Substitutions in a nanobody facing the T9SS C-terminal target domain

The surface considered here makes mixed demands on a binder. Aromatic and aliphatic side chains form a greasy patch, a lysine places a positive charge at its edge, and a nearby strand offers backbone groups for hydrogen bonding. A binder must cover the first, answer the second and align with the third. The target is the T9SS C-terminal target domain-containing protein from Ignavibacteria, and the binder is a nanobody. Nothing here was measured: the structures and the binding effects are all computed.

Target sequence: MQFEFALEQNYPNPFNPVTTINFTLPNVGTTHELSQQAKLTVYNLLGQEVRTLVNEAKPAGSYQIQFDASDLPSGIYFYSLTYGNHIQTRKLALLK
Starting nanobody sequence: QVQLVESGGRLVQTGGSLRLSCAASGDTFRVDVYGWFRQAPGKEREFVAAIDTDNGRAYYADSVAGRFTISRDNAKNTVALQMNSLKPEDTAIYYCAAYIPIPGAGFTIYWGQGTQVTVSS

Structure prediction before any mutation:
Amino acid sequence: MQFEFALEQNYPNPFNPVTTINFTLPNVGTTHELSQQAKLTVYNLLGQEVRTLVNEAKPAGSYQIQFDASDLPSGIYFYSLTYGNHIQTRKLALLK
Amino acid sequence: QVQLVESGGRLVQTGGSLRLSCAASGDTFRVDVYGWFRQAPGKEREFVAAIDTDNGRAYYADSVAGRFTISRDNAKNTVALQMNSLKPEDTAIYYCAAYIPIPGAGFTIYWGQGTQVTVSS
Repeated sequence: MQFEFALEQNYPNPFNPVTTINFTLPNVGTTHELSQQAKLTVYNLLGQEVRTLVNEAKPAGSYQIQFDASDLPSGIYFYSLTYGNHIQTRKLALLK
Repeated sequence: QVQLVESGGRLVQTGGSLRLSCAASGDTFRVDVYGWFRQAPGKEREFVAAIDTDNGRAYYADSVAGRFTISRDNAKNTVALQMNSLKPEDTAIYYCAAYIPIPGAGFTIYWGQGTQVTVSS
């Protein structure tokens, strides 16, 4: 099965205090089973890392992660997914 | 690239009001978020307010909620911070910020040089 790199908009958004982030990691080469380091990080508006949601080797596939922001103040945050040479960033909004 | 120039900072009395303005130029159509931050002497720069350019929704630090309002002016290249019921603890240099996403990467933050607000007792 072929997967394409994608970071989806979190749902719900705005959220309080839990949201779901879905993402897809692409195939590594043609031999299928290979994994690369996947990192999904949340940053505040100062560019400071406030949470690491994923930081491990993962094979190609579709994934879902929960982000519990109960300890963070209301506001706009950026979340960024990296996997090999792929990177994508989106914004999310916490409304307590 | 975006350039930001703040204005409007001055000395005001406790309980007073003040309106700050931030003029943006350059690639302003790419800005995803505008923000206001402040830094008091000896303290870290702290979040004050932000506005999402896609939907106009505004967000505030707890310390200023109900007293400050962020908005985009009629010109659309100007971001304002209306500050009411000012307190001595609001004394700081206020900075405007702009956030541009980088396709296939993270984002870039552009900062202004700041404008001084002083609230006397």

Residues are numbered sequentially along each chain. In the starting model, the binder's V33 and Y59 lie on the target's I76, Y99 and F107 cover F78, D52 and D54 form salt bridges with K91, and the backbone of A105 hydrogen-bonds to T89. Each mutant below is compared with the parent sequence, the best design up to that point.

The first mutant combines V33Q in CDR1 with A50L and D52Q in CDR2. V33 rests on the target's I76, A50 lightly meets L45 and I76, and D52 holds K91 by charge. Looking at V33Q, A50L and D52Q, the predicted binding verdict is strongly unfavorable, and the parent sequence stands. The model gives no reliable placement, so no new contacts can be read; losing a greasy residue and an acid together may contribute.

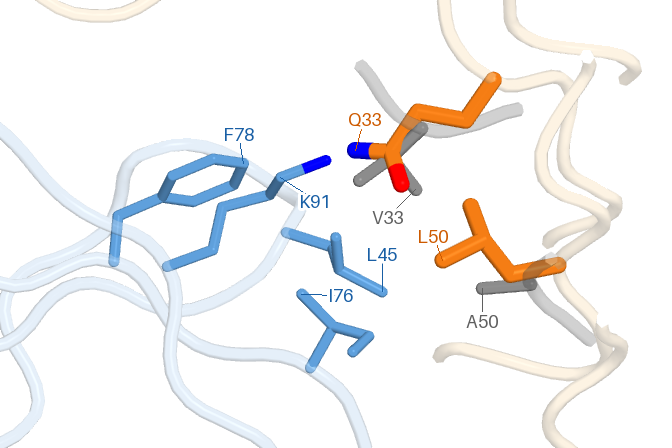
Close-up of V33Q and A50L near the target's L45, I76, F78 and K91, with old side chains gray, new ones orange and target residues blue. The close-ups each come from a single predicted structure, whose polar contacts are dashed; the text goes by what most predictions agree on, which may be fewer bonds.

The next mutant changes CDR3 through G104R, G106T and F107W. G104 and G106 only graze the target's I87, G106 also grazes T89, and F107 lies on Y43 and F78. The predicted consequence for complex formation is no clear difference, and the parent sequence is kept. W107 trades Y43 for T89 while holding F78, and R104 and T106 still make only light contacts. One aromatic ring probably does much the same work as the other.

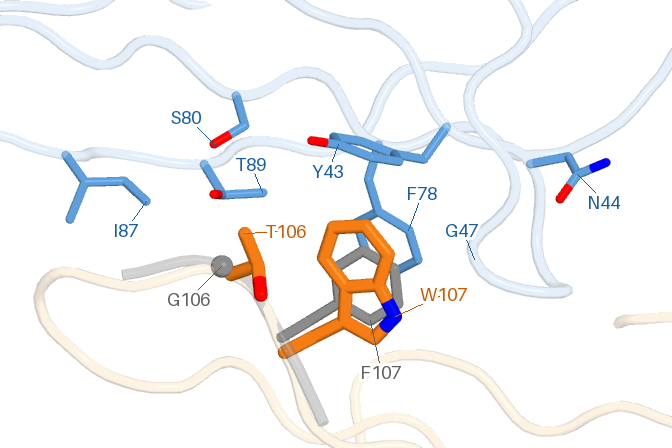
Close-up of F107W and G106T near the target's Y43, N44, G47, F78, S80, I87 and T89.

D32G in CDR1, Y59Q in CDR2 and I109F in CDR3 come next. D32 lies on the target's K91 and bonds to it through its backbone; Y59 covers G75, I76, A93 and L95; I109 lightly meets L45, L46 and G47. Relative to the parent sequence, this mutant is predicted to bind much worse, and it is dropped. G32 keeps only the backbone bond, Q59 keeps G75 and bonds to the backbone of I76, and F109 changes little. Q59 probably covers the greasy surface less well than an aromatic ring.

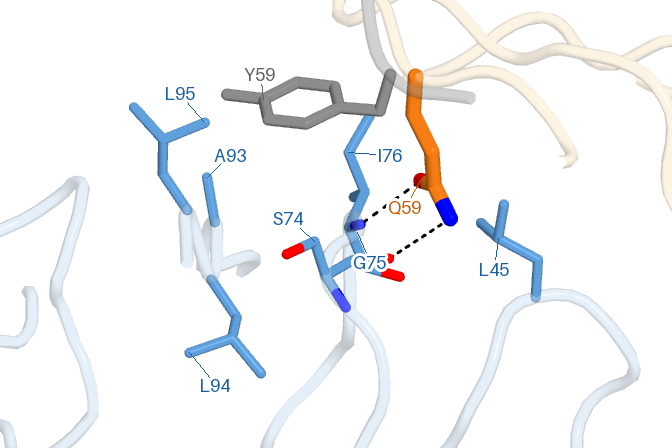
Close-up of Y59Q near the target's L45, S74, G75, I76, A93, L94 and L95.

The fourth mutant carries Y59F, G104N and F107D. Y59 again covers G75, I76, A93 and L95 of the target, G104 grazes I87, and F107 lies on Y43 and F78. In this variant the predicted bond with the target is about as strong as in the parent sequence, which is retained. F59 keeps all its partners but A93, N104 still grazes I87, D107 meets F78 and T89, and the binder's R57 leaves P14. The ring at 59 seems to matter more than its hydroxyl; the contacts do not explain why an acid is tolerated at 107.

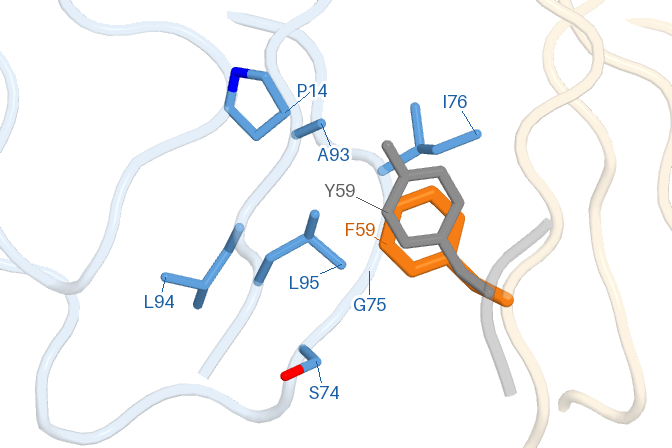
Close-up of Y59F near the target's P14, S74, G75, I76, A93, L94 and L95.

Y99S, A105D and F107V all fall in CDR3. The side chain of Y99 hydrogen-bonds to the backbone of the target's L45 and covers L45 and F78; A105 bonds to T89 through its backbone; F107 lies on Y43 and F78. With these substitutions, the binder is predicted to rank far below the parent sequence, which remains in place. S99 keeps its bond and F78 but uncovers L45, D105 loses T89, and V107 keeps both partners. Elsewhere D32 and P101 reach F78, P101 also reaches T89, and F37 leaves L45. The smaller side chain at 99 and the lost bond at 105 are both plausible causes.

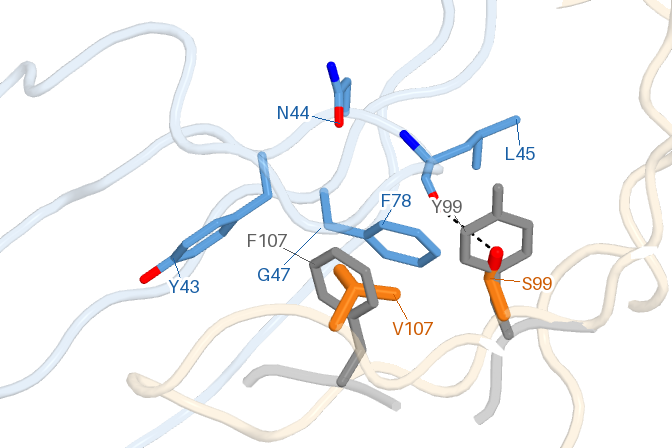
Close-up of F107V and Y99S near the target's Y43, N44, L45, G47 and F78, with the old binder laid onto the new pose.

Y59W, A105G and F107W start from the same three roles: Y59 over the target's G75, I76, A93 and L95, A105 bonded to T89 through its backbone, and F107 on Y43 and F78. Looking at Y59W, A105G and F107W, the predicted binding verdict is favorable, and all three enter the parent sequence. W59 covers S74, G75, I76 and A93, G105 now also pairs backbone to backbone with T89, and W107 meets F78 and T89. The larger ring at 59 and the closer strand pairing may both help, but their shares cannot be separated.

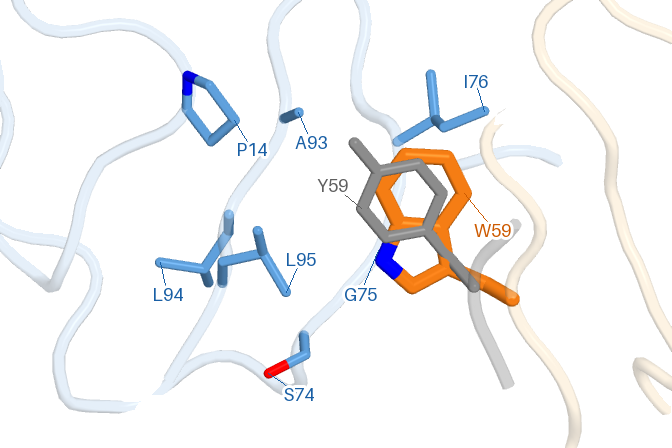
Close-up of Y59W near the target's P14, S74, G75, I76, A93, L94 and L95.

The following mutant joins V33T, I51V and Y99W. V33 lies on the target's I76 and F78, I51 in CDR2 grazes I76, and Y99 bonds to the backbone of L45 while covering L45 and F78. The predicted consequence for complex formation is a large loss, and the parent sequence is unchanged. T33 makes only slight contacts, V51 makes none that last, and W99 keeps every partner of Y99. D32 gains a salt bridge with K91 as D54 loses one. A polar group at 33 probably suits the greasy patch poorly, though the contacts do not account for the size of the loss.

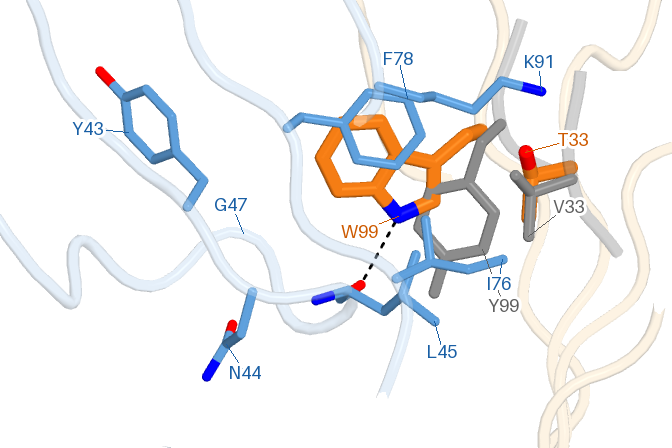
Close-up of Y99W and V33T near the target's Y43, N44, L45, G47, I76, F78 and K91.

D32E, Y99H and P101I follow. D32 bonds to the target's K91 through its backbone, Y99 bonds to the backbone of L45 and covers L45 and F78, and P101 has no lasting contact. Relative to the parent sequence, this mutant is predicted to bind better, and its three substitutions are carried forward. E32 keeps the backbone bond, adds a salt bridge with K91 and reaches F78; H99 preserves the contacts of Y99; I101 lies on T89. V33 also reaches L45, and W107 reaches G47. The added charge pairing and greasy contact are likely contributors, in unknown proportion.

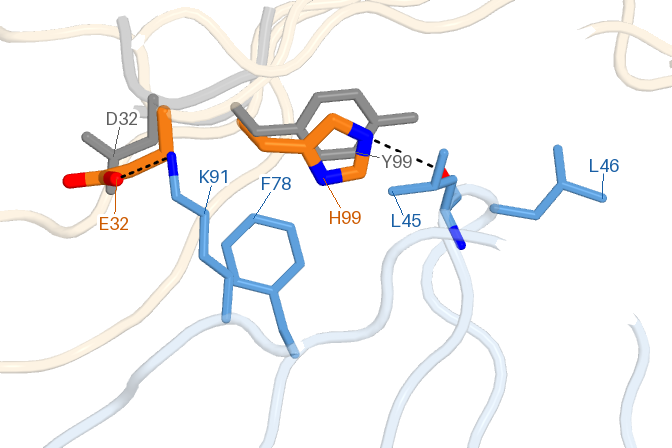
Close-up of Y99H and D32E near the target's L45, L46, F78 and K91.

E32H, A50G and D52S alter residues around the target's lysine. E32 holds K91 by charge and backbone bond and lies on F78, A50 grazes L45, and D52 forms a salt bridge with K91. In this variant the predicted bond with the target is weaker than in the parent sequence, which is kept. H32 retains only F78, G50 touches nothing steadily, and S52 hydrogen-bonds to K91. Removing two acids probably leaves the lysine less well answered.

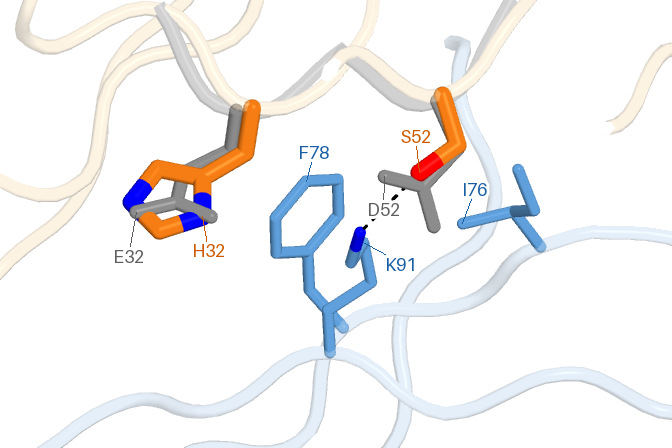
Close-up of E32H and D52S near the target's I76, F78 and K91.

E32N, W59Y and W107F are then combined. E32 holds the target's K91 and lies on F78; W59 covers S74, G75, I76, A93 and L95; W107 covers Y43, G47, F78 and T89. With these substitutions, the binder is predicted to rank alongside the parent sequence, which is retained. N32 keeps its backbone bond to K91, Y59 loses only S74, and F107 loses only T89. I101 gains R90, while G105 gives up its backbone-to-backbone pairing. The remaining acids in CDR2 may hold K91 well enough.

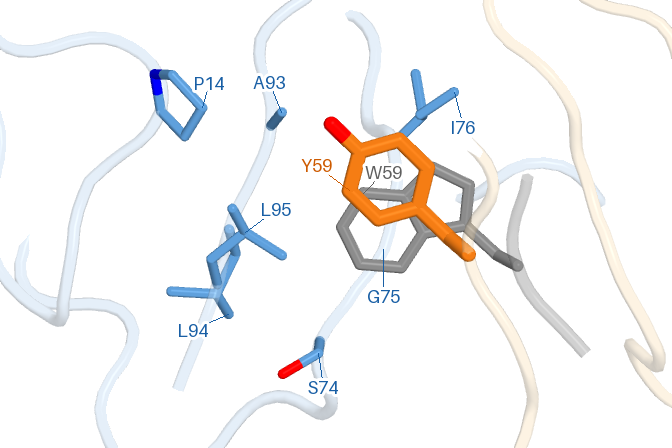
Close-up of W59Y near the target's P14, S74, G75, I76, A93, L94 and L95.

D54N, R57G and I101V make smaller changes. D54 forms a salt bridge with the target's K91, R57 grazes L95, and I101 lies on T89. Looking at D54N, R57G and I101V, the predicted binding verdict is neutral, and the parent sequence stays. N54 hydrogen-bonds to K91, G57 makes no steady contact, V101 keeps T89, and W111 leaves L46. Valine is probably close enough to isoleucine in size and character.

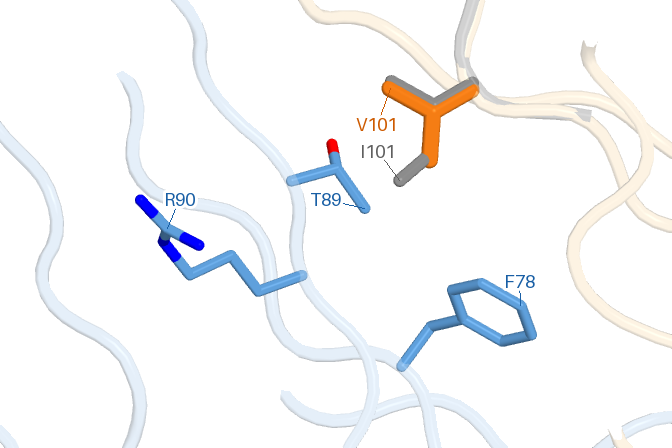
Close-up of I101V near the target's F78, T89 and R90.

D52R, I101Q and G104D bring in charge and polarity. D52 pairs with the target's K91, I101 lies on T89, and G104 grazes I87. The predicted consequence for complex formation is a large loss, and the substitutions are discarded. No dependable pose emerges, so the new contacts are unknown; an arginine facing a lysine would be expected to repel it.

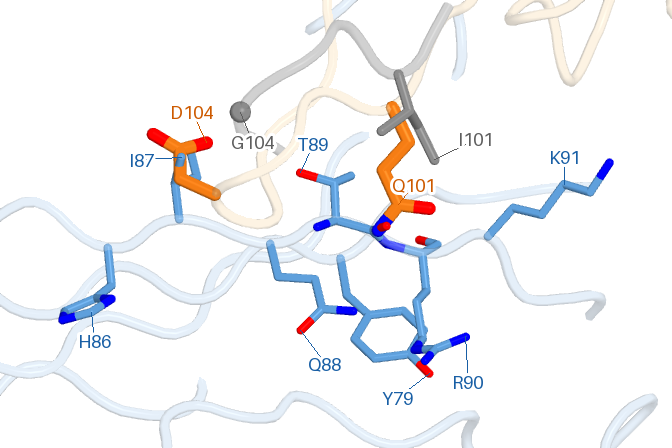
Close-up of I101Q and G104D near the target's Y79, H86, I87, Q88, T89, R90 and K91, with the variant laid onto the earlier design's pose.

W59Q, I101N and W107Y revisit three contact positions. W59 covers the target's S74, G75, I76, A93 and L95, I101 lies on T89, and W107 covers Y43, G47, F78 and T89. Relative to the parent sequence, this mutant is predicted to bind worse, and it goes no further. Q59 keeps G75 and bonds to the backbone of I76, N101 has no steady partner, Y107 keeps F78 and T89, and V33 leaves L45. Polar side chains at 59 and 101 probably cover the greasy surface less well.

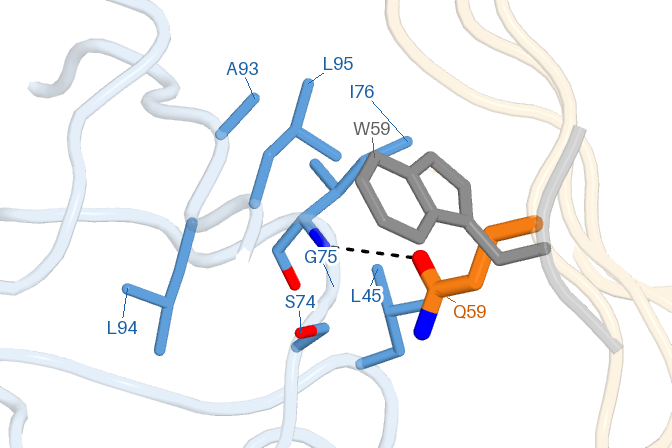
Close-up of W59Q near the target's L45, S74, G75, I76, A93, L94 and L95.

W59Y and W107F return, now with G106P. W59 and W107 cover the same target residues as before, and G106 grazes I87 and T89. In this variant the predicted bond with the target is about as strong as in the parent sequence, which is kept. Y59 holds G75, I76 and L95, P106 lies on I87, and F107 keeps all four partners. I101 gains R90, G105 loses its backbone-to-backbone pairing, and W111 leaves L46. The retained aromatic rings probably preserve most of the cover.

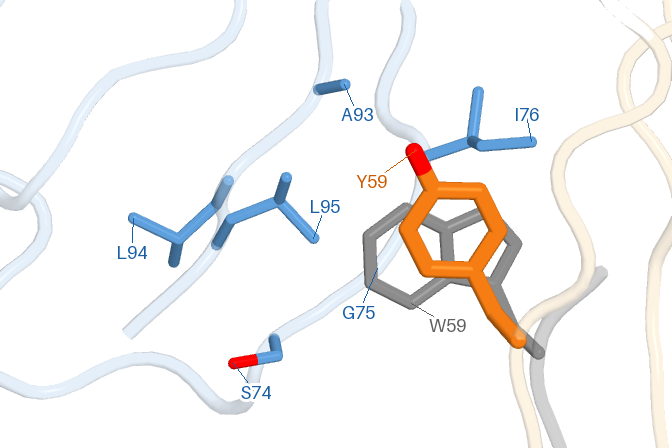
Close-up of W59Y near the target's S74, G75, I76, A93, L94 and L95.

V33W, A50I and W107I change the bulk of the greasy contacts. V33 lies on the target's L45, I76 and F78, A50 grazes L45, and W107 covers Y43, G47, F78 and T89. With these substitutions, the binder is predicted to rank far below the parent sequence, which stays. There is no trustworthy pose from which to read contacts; the added bulk at 33 and 50 may not fit.

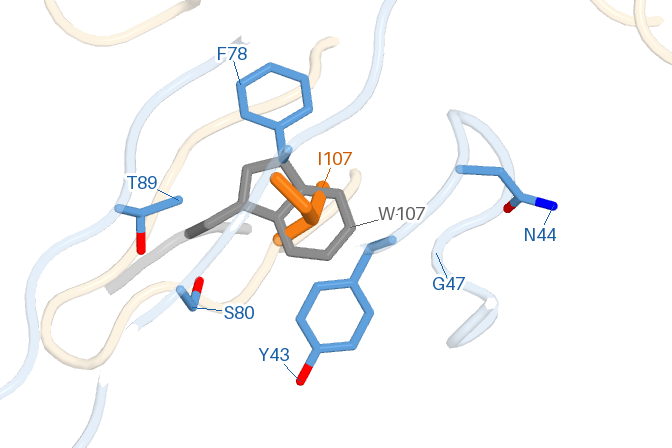
Close-up of W107I near the target's Y43, N44, G47, F78, S80 and T89, with the variant laid onto the earlier design's pose.

I51L, T53Q and R57L are confined to CDR2. Each old residue makes only a light contact, with the target's I76, K91 and L95 respectively. Looking at I51L, T53Q and R57L, the predicted binding verdict is neutral, and the parent sequence remains. Q53 still grazes K91, while L51 and L57 have no steady partner. D52 gains I76, E32 no longer lies on K91, and W111 leaves L46. These positions probably contribute little directly.

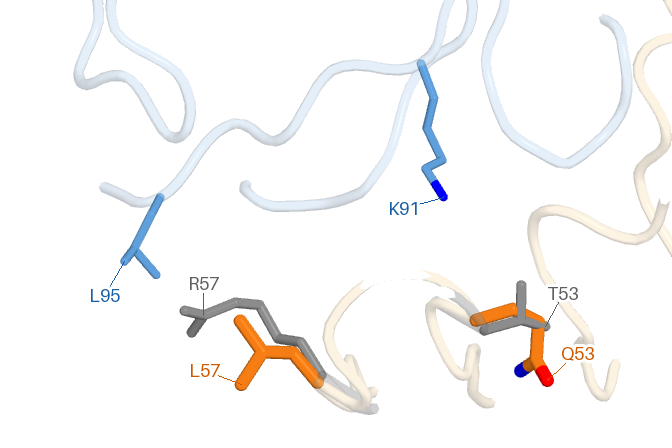
Close-up of R57L and T53Q near the target's K91 and L95.

D52F, G104S and G106Q follow. D52 forms a salt bridge with the target's K91, G104 grazes I87, and G106 grazes I87 and T89. The predicted consequence for complex formation is a loss, and the parent sequence is kept. F52 lies on I76, K91 and A93, and the other two contacts stay slight. E32 loses its backbone bond to K91, and V33 leaves L45. Greasy contact at 52 probably does not replace the lost charge.

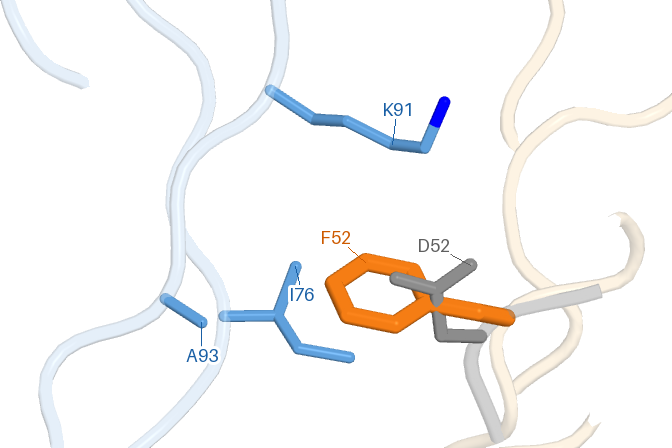
Close-up of D52F near the target's I76, K91 and A93.

V33F, I51V and G105N are tried together. V33 lies on the target's L45, I76 and F78, I51 grazes I76, and G105 bonds to T89 through its backbone. Relative to the parent sequence, this mutant is predicted to bind much worse, and it is set aside. F33 covers I76, F78 and K91 but not L45, V51 has no steady contact, and N105 only grazes I87. I101 gains R90, and E32 loses its backbone bond to K91. The lost bonding to T89 is a plausible cause.

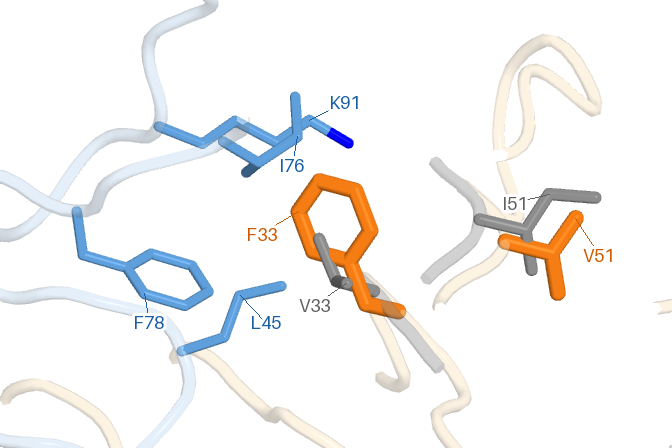
Close-up of V33F and I51V near the target's L45, I76, F78 and K91.

The best design is therefore the parent sequence that emerged from D32E, Y99H and P101I, which also carries Y59W, A105G and F107W. It is predicted to bind far better than the starting nanobody, through a confidently modelled interface.

Final nanobody sequence: QVQLVESGGRLVQTGGSLRLSCAASGDTFRVEVYGWFRQAPGKEREFVAAIDTDNGRAWYADSVAGRFTISRDNAKNTVALQMNSLKPEDTAIYYCAAHIIIPGGGWTIYWGQGTQVTVSS

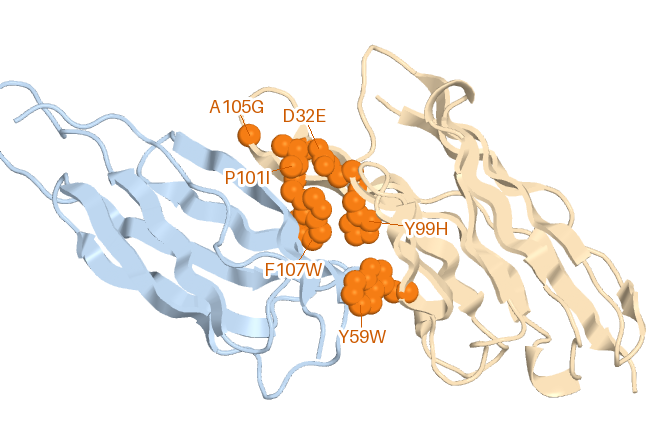
The whole final complex, with the target pale blue, the binder pale orange and the side chains that differ from the start shown as orange spheres.

Taken together, the predictions favor a binder that meets three needs of this target. Around K91 they favor acids: every replacement of D52 accompanies a loss, whereas E32 and D54 can each become asparagine, in separate mutants, without clear cost. Over G75, I76 and their neighbors they favor an aromatic ring at 59, where tryptophan, tyrosine and phenylalanine all serve and glutamine accompanies losses. Valine suits 33, since polar and larger replacements alike appear only in losing mutants. At 99, histidine is favored over tyrosine, while serine and tryptophan fare badly in company. Along the strand at T89, they favor a small residue at 105, best glycine, whose backbone can bond, and isoleucine or valine at 101 rather than a polar side chain. Position 107 is less clear: tryptophan and phenylalanine both serve, but aspartate was once tolerated too. What to avoid is a positive charge facing K91, polar groups against the greasy patch, and added bulk at 33 or 50. Because the substitutions were always made in groups, each of these preferences remains an inference.